# Reading a nanobody interface on cytidine deaminase

Target, a cytidine deaminase from Bacteriovoracales: MKEPVSDIVQKAFKLAQKARENAYADYSKVKVGAAMKAKGSDELFYGANVEVVVNGASVCAERSAVSGMVTGLGGKPELEFVVVCSNTKPALYPCGVCLQVMSEFCSPELDIYIANKDEILEKVKFKDLMPNQYSELPKVLDE

Starting nanobody (VHH): EVQLVESGGGLVQAGGSLRLSCVASGITIDFNQLAWYRQPPGNERDWVATIQGRKTRYADSVKGRFTVSRDNAKNTLYLQMNSLEPEDTATYYCWDRDSNIWGQGTLVTVSS

The site centers on two stretches of the target: a loop running from K89 into the helix at G96, and the segment from E122 to P131, which passes from a strand through a helix into a loop. Numbering is sequential along each chain, without an antibody scheme.

All structures and effects on binding described here come from computation, not experiment. Each candidate mutates the baseline, meaning the best nanobody so far, and is compared with it.

## The contacts at target M130 and G96

The first candidate is F31M, in CDR1, where the phenylalanine rests against target M130. Predicted binding is essentially unchanged, and the starting design remains the baseline. Methionine makes the same contact, while binder Q52 slips off target L129. This spot seems to accept a flexible hydrophobic chain as readily as a ring.

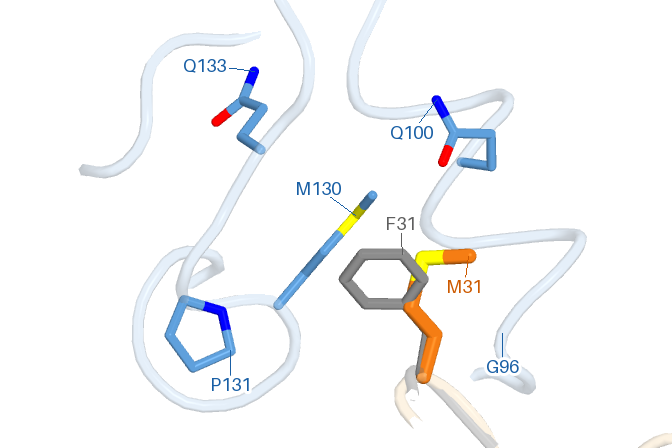
F31M near target M130 and P131, with the old side chain gray, the new one orange and target residues blue. Each close-up shows one of several predicted models, with close polar atoms joined by dashes; the discussion ignores those that don't recur across predictions.

Next is D98R in CDR3. The aspartate lies against target C95 and hydrogen bonds to the backbone of G96. The mutation is predicted to destabilize the complex severely, and no reliable binding geometry emerges. Backbone NH groups at the start of a helix welcome a short acceptor such as aspartate, so a long, positive arginine is plausibly a poor match.

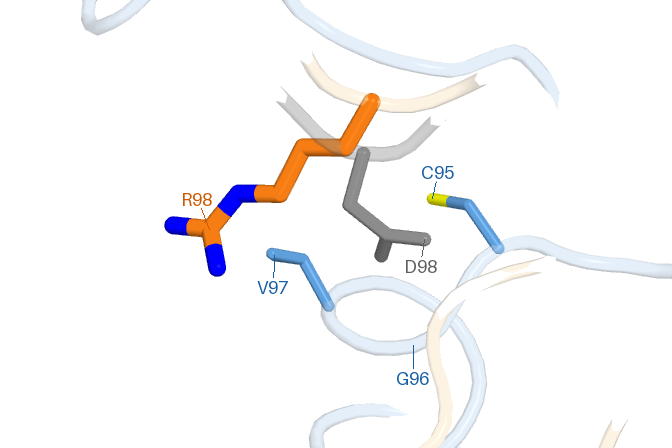
D98R beside target C95, G96 and V97.

## CDR2 and the segment around target D128

G53Q and R54A come together. Binder G53 only grazes target D128, L129 and P131. R54 packs against D128 and P131, and holds D128 through both a salt bridge and a backbone-to-backbone hydrogen bond. Predicted affinity is much lower, with the nanobody's placement left uncertain. Glutamine may crowd the turn, or alanine may give up too much contact, but the pair cannot separate these effects.

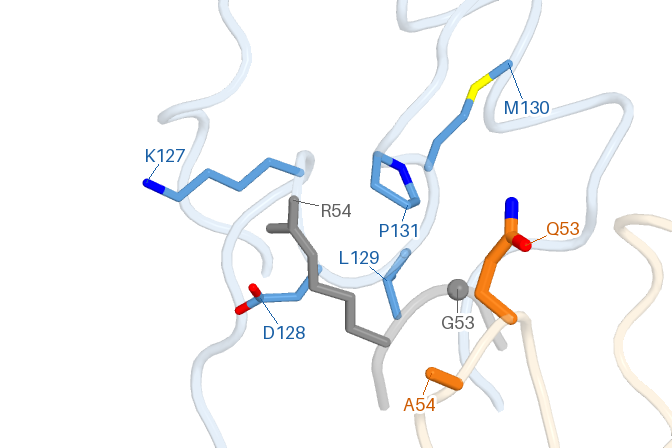
G53Q and R54A with target residues K127 through P131.

Another candidate combines F31M, at the target M130 contact, with K55Y. The lysine stretches across target Y93, V124, D128 and L129 and forms a salt bridge with E122. Predicted binding is reduced, and the model offers no trustworthy contacts. Since F31M alone is neutral, suspicion falls on the tyrosine, whose rigid ring may not fit where the lysine lies.

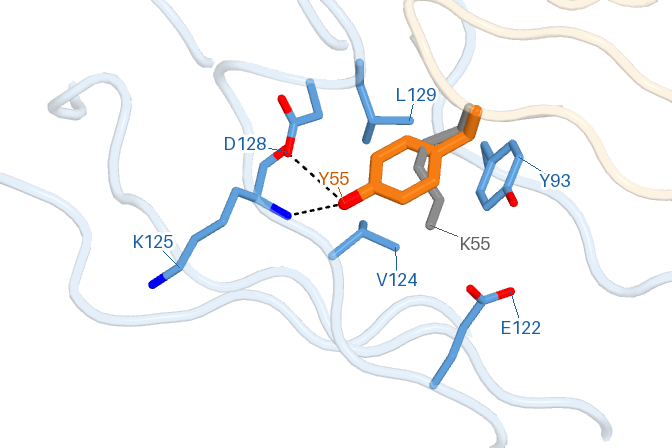
K55Y among target Y93, E122, V124, D128 and L129.

Q52V shortens a CDR2 side chain that touches target Y93, L99 and L129. The modelled interface neither improves nor deteriorates appreciably, so the baseline stays. Valine keeps Y93 and L129 but loses L99, and binder T50 now meets Y93. The glutamine's polar tip appears dispensable.

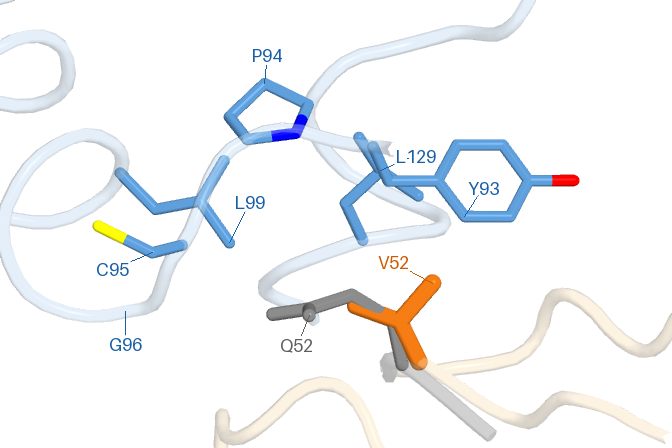
Q52V near target Y93, L99 and L129.

## Along the loop carrying target Y93

R57N in CDR2 is paired with D98N in CDR3. The arginine packs on target P90 and Y93, hydrogen bonds to the A91 backbone and pairs with E122, while the aspartate engages target C95 and G96. Predicted binding falls sharply, and the model cannot settle on an arrangement. Both mutations remove a charge from a polar contact, so either or both could be responsible.

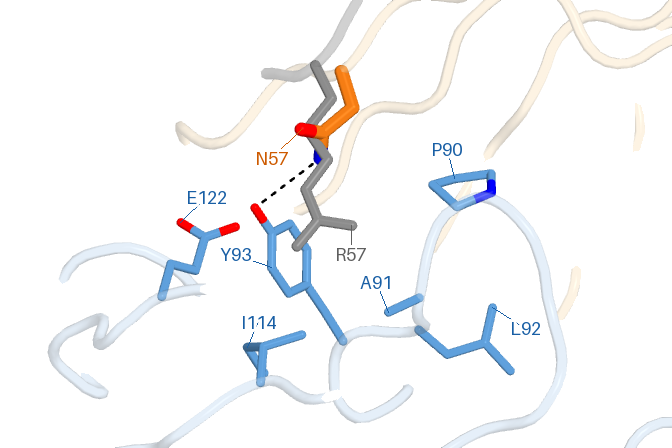
R57N with target P90, A91, Y93 and E122.

D98T changes only the aspartate that sits on target C95 and bonds to the G96 backbone. Predicted affinity is lower, again without a dependable structure. Threonine is small and polar, so those properties alone seem insufficient. The carboxylate's charge or geometry probably matters, which also fits the arginine and asparagine candidates.

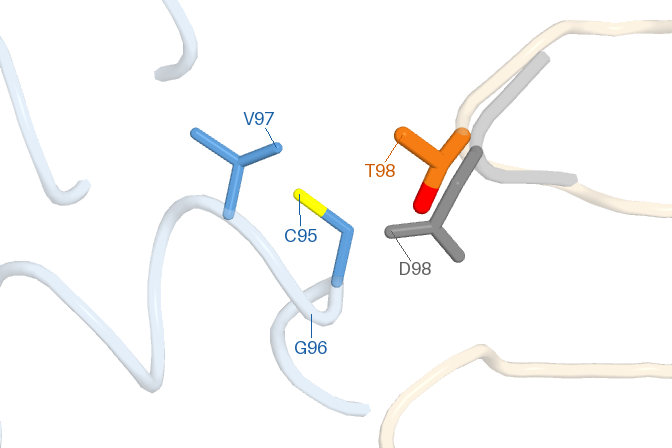
D98T next to target C95, G96 and V97.

The next candidate joins F31M to Q52A, altering the residue on target M130 and the one touching target Y93, L99 and L129. The pair is predicted to stabilize the complex, and both mutations enter the baseline. Binder M31 keeps its M130 contact, A52 touches only Y93, and binder W95 gains contact with target L92. A smaller residue at 52 may let the surfaces settle together. However, Q52A is never tested alone, so the gain belongs to the combination.

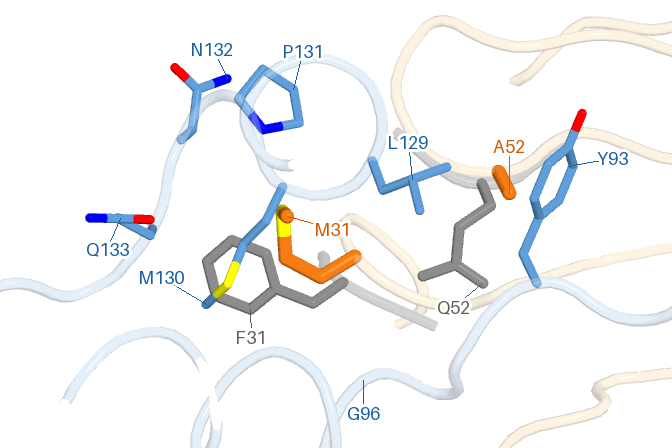
Q52A and F31M near target Y93, L129, M130 and P131.

R97Y replaces a CDR3 arginine that lies on target L92 and C95 and hydrogen bonds to the Y93 backbone. The modelled interface improves, and the mutation is carried forward. Tyrosine retains the packing on L92 and C95 without that hydrogen bond. This patch is largely nonpolar, and a broad ring probably covers it at less cost than a charged group that must shed water.

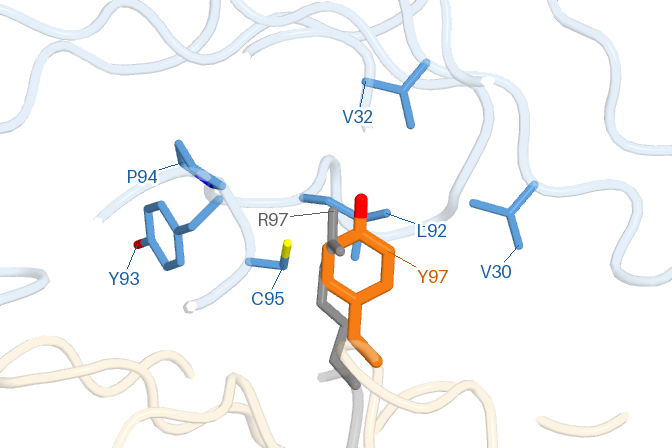
R97Y with target V30, V32, L92, Y93 and C95.

S99D adds a charge to CDR3 at a serine that only brushes target N55. Predicted binding is about the same, and the baseline keeps serine. The aspartate finds no lasting partner on the target, as one might expect for a position at the edge of the interface.

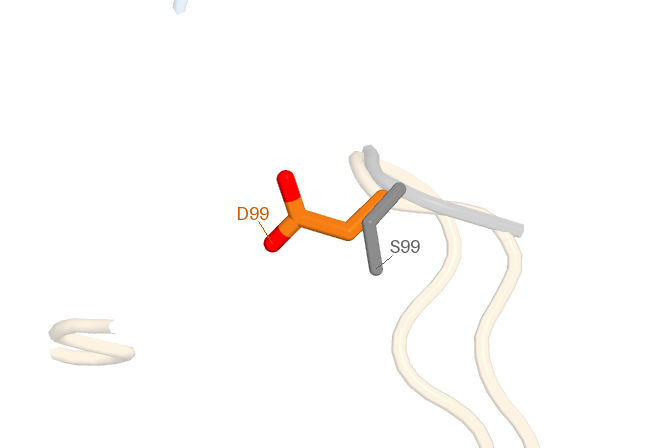
S99D, with no target residue close enough to be drawn.

## The surfaces on either side of target Y93

K55L changes the CDR2 lysine that spans target Y93, V124, D128 and L129 and pairs with E122. Predicted affinity is higher, and leucine joins the baseline. It preserves the packing on all those spanned residues, although the E122 salt bridge disappears and binder R54 loses touch with target P131. The lysine's hydrocarbon stem was probably its useful part. Leucine supplies similar nonpolar surface without burying a charge, and without the bulk of the earlier tyrosine.

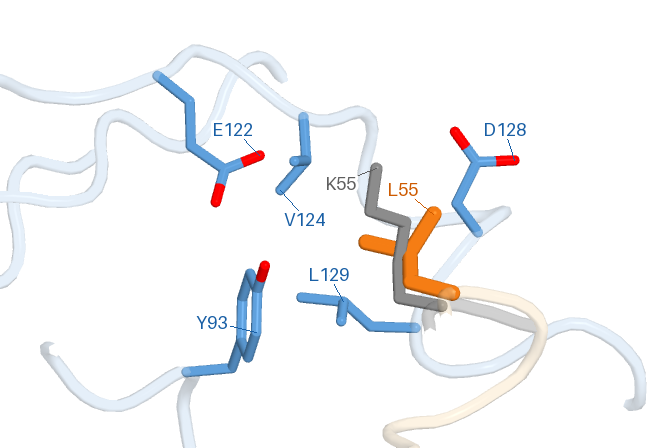
K55L among target Y93, E122, V124, D128 and L129.

Y97R puts arginine back in place of the tyrosine covering target L92 and C95. This is predicted to destabilize the complex, so tyrosine stays. Arginine keeps the packing and recovers its bond to the Y93 backbone, but framework Y37 of the binder loses a hydrogen bond to the backbone of target K89. The preference for the ring thus holds with L55 present, and may partly reflect how it seats the neighboring framework.

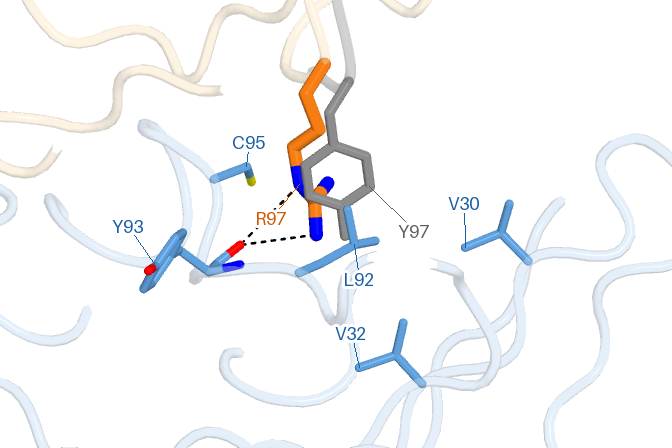
Y97R near target L92, Y93 and C95.

R57Q alters an arginine that, in the current baseline, hydrogen bonds to target Y93 and forms a salt bridge with E122. The modelled interface deteriorates. Glutamine hydrogen bonds to both partners and packs against Y93, but it is neutral. The charge pairing is the likely loss, perhaps more keenly felt now that binder position 55 no longer offers E122 a lysine.

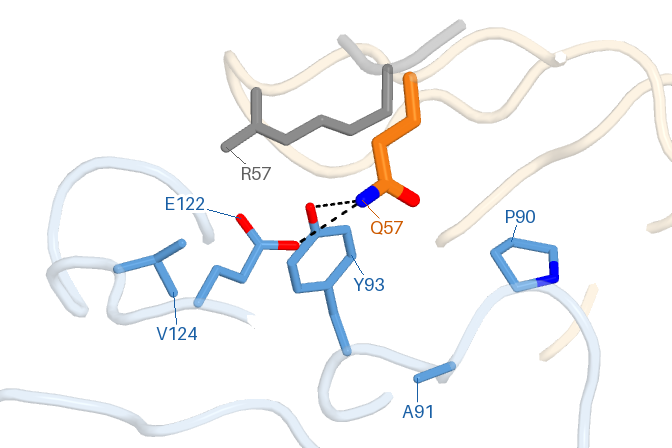
R57Q with target P90, Y93, E122 and V124.

R54T swaps out the arginine that meets target D128 through packing, a salt bridge and a backbone-to-backbone hydrogen bond. Predicted binding is effectively unchanged, and the baseline keeps arginine. Threonine preserves the main-chain bond, adds another hydrogen bond to the D128 backbone and packs on target P131. These contacts may offset the missing salt bridge, which appears replaceable.

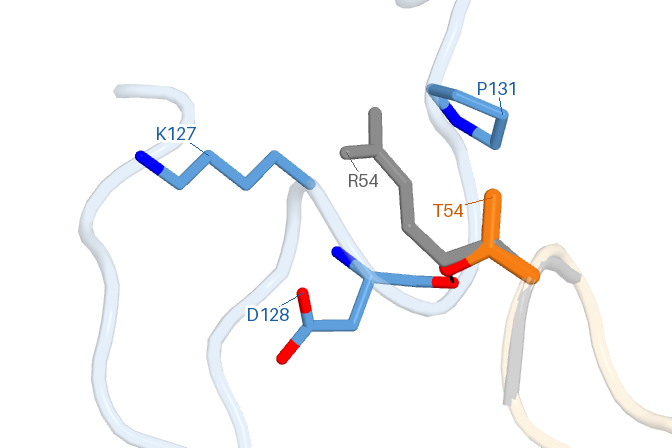
R54T beside target K127, D128 and P131.

R54K and R57L together change the arginine bound to target D128 and the one bound to target Y93 and E122. Predicted binding is reduced, leaving the baseline as it is. Binder K54 keeps the backbone bond and touches P131 but makes no salt bridge, while L57 merely packs on Y93. Losing the E122 pairing would fit the R57Q result, though neither mutation is isolated here.

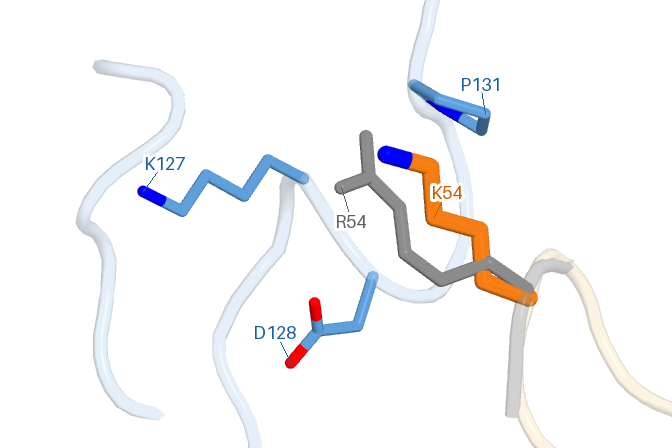
R54K beside target K127, D128 and P131.

L55A trims the leucine nestled among target Y93, V124, D128 and L129. Predicted affinity is far lower. Alanine reaches only Y93, and new packing of binder R57 on that same tyrosine does not compensate. The likely cause is an unfilled hydrophobic hollow, which suggests that leucine contributes through its volume as well as its lack of charge.

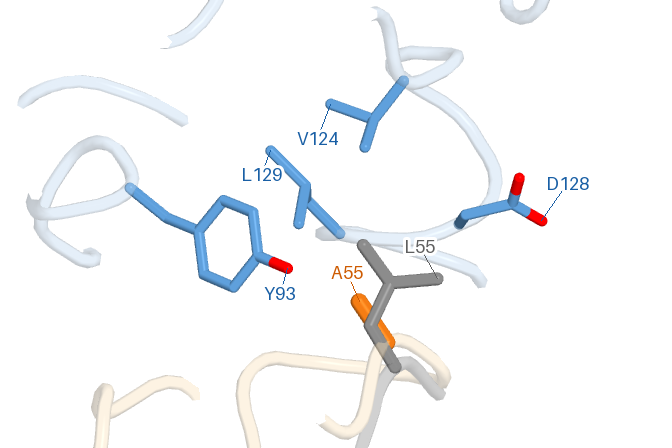
L55A with target Y93, V124, D128 and L129.

## The whole interface

The best design carries F31M, Q52A, K55L and R97Y. Its predicted binding is greatly improved over the start, and its interface is modelled with confidence.

Final nanobody: EVQLVESGGGLVQAGGSLRLSCVASGITIDMNQLAWYRQPPGNERDWVATIAGRLTRYADSVKGRFTVSRDNAKNTLYLQMNSLEPEDTATYYCWDYDSNIWGQGTLVTVSS

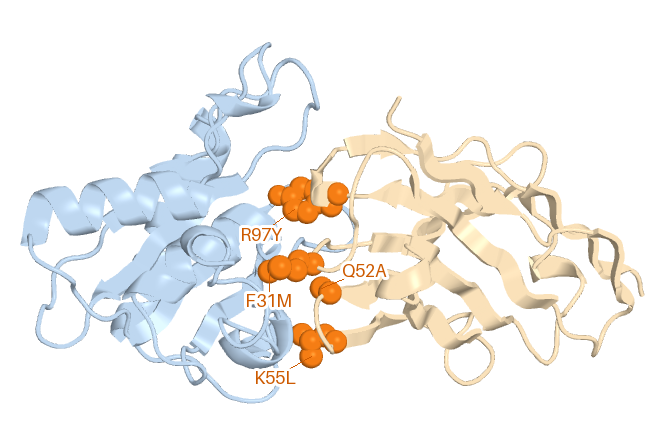
The final complex, with the target pale blue, the binder pale orange and side chains that differ from the start as orange spheres.

The predictions favor nonpolar packing on both sides of target Y93. Binder position 55 does best with a medium-sized aliphatic side chain, leucine, against target Y93, V124 and L129. Position 97 prefers tyrosine to arginine over target L92 and C95. Alanine suits position 52 in combination with methionine at 31, which lies on target M130.

They also favor keeping particular polar anchors: binder D98 at the target G96 backbone, and binder R57 opposite target E122. Position 54 holds its backbone bond to target D128 with either arginine or threonine, and position 99 is indifferent between serine and aspartate. The unmutated binder residues Q33, Y37, W47 and W95 complete the modelled contact along the target's K89 to Y93 stretch.

The changes to avoid, by these predictions, are replacing D98, neutralizing R57, shrinking position 55 to alanine or, probably, enlarging it to tyrosine, and combining G53Q with R54A.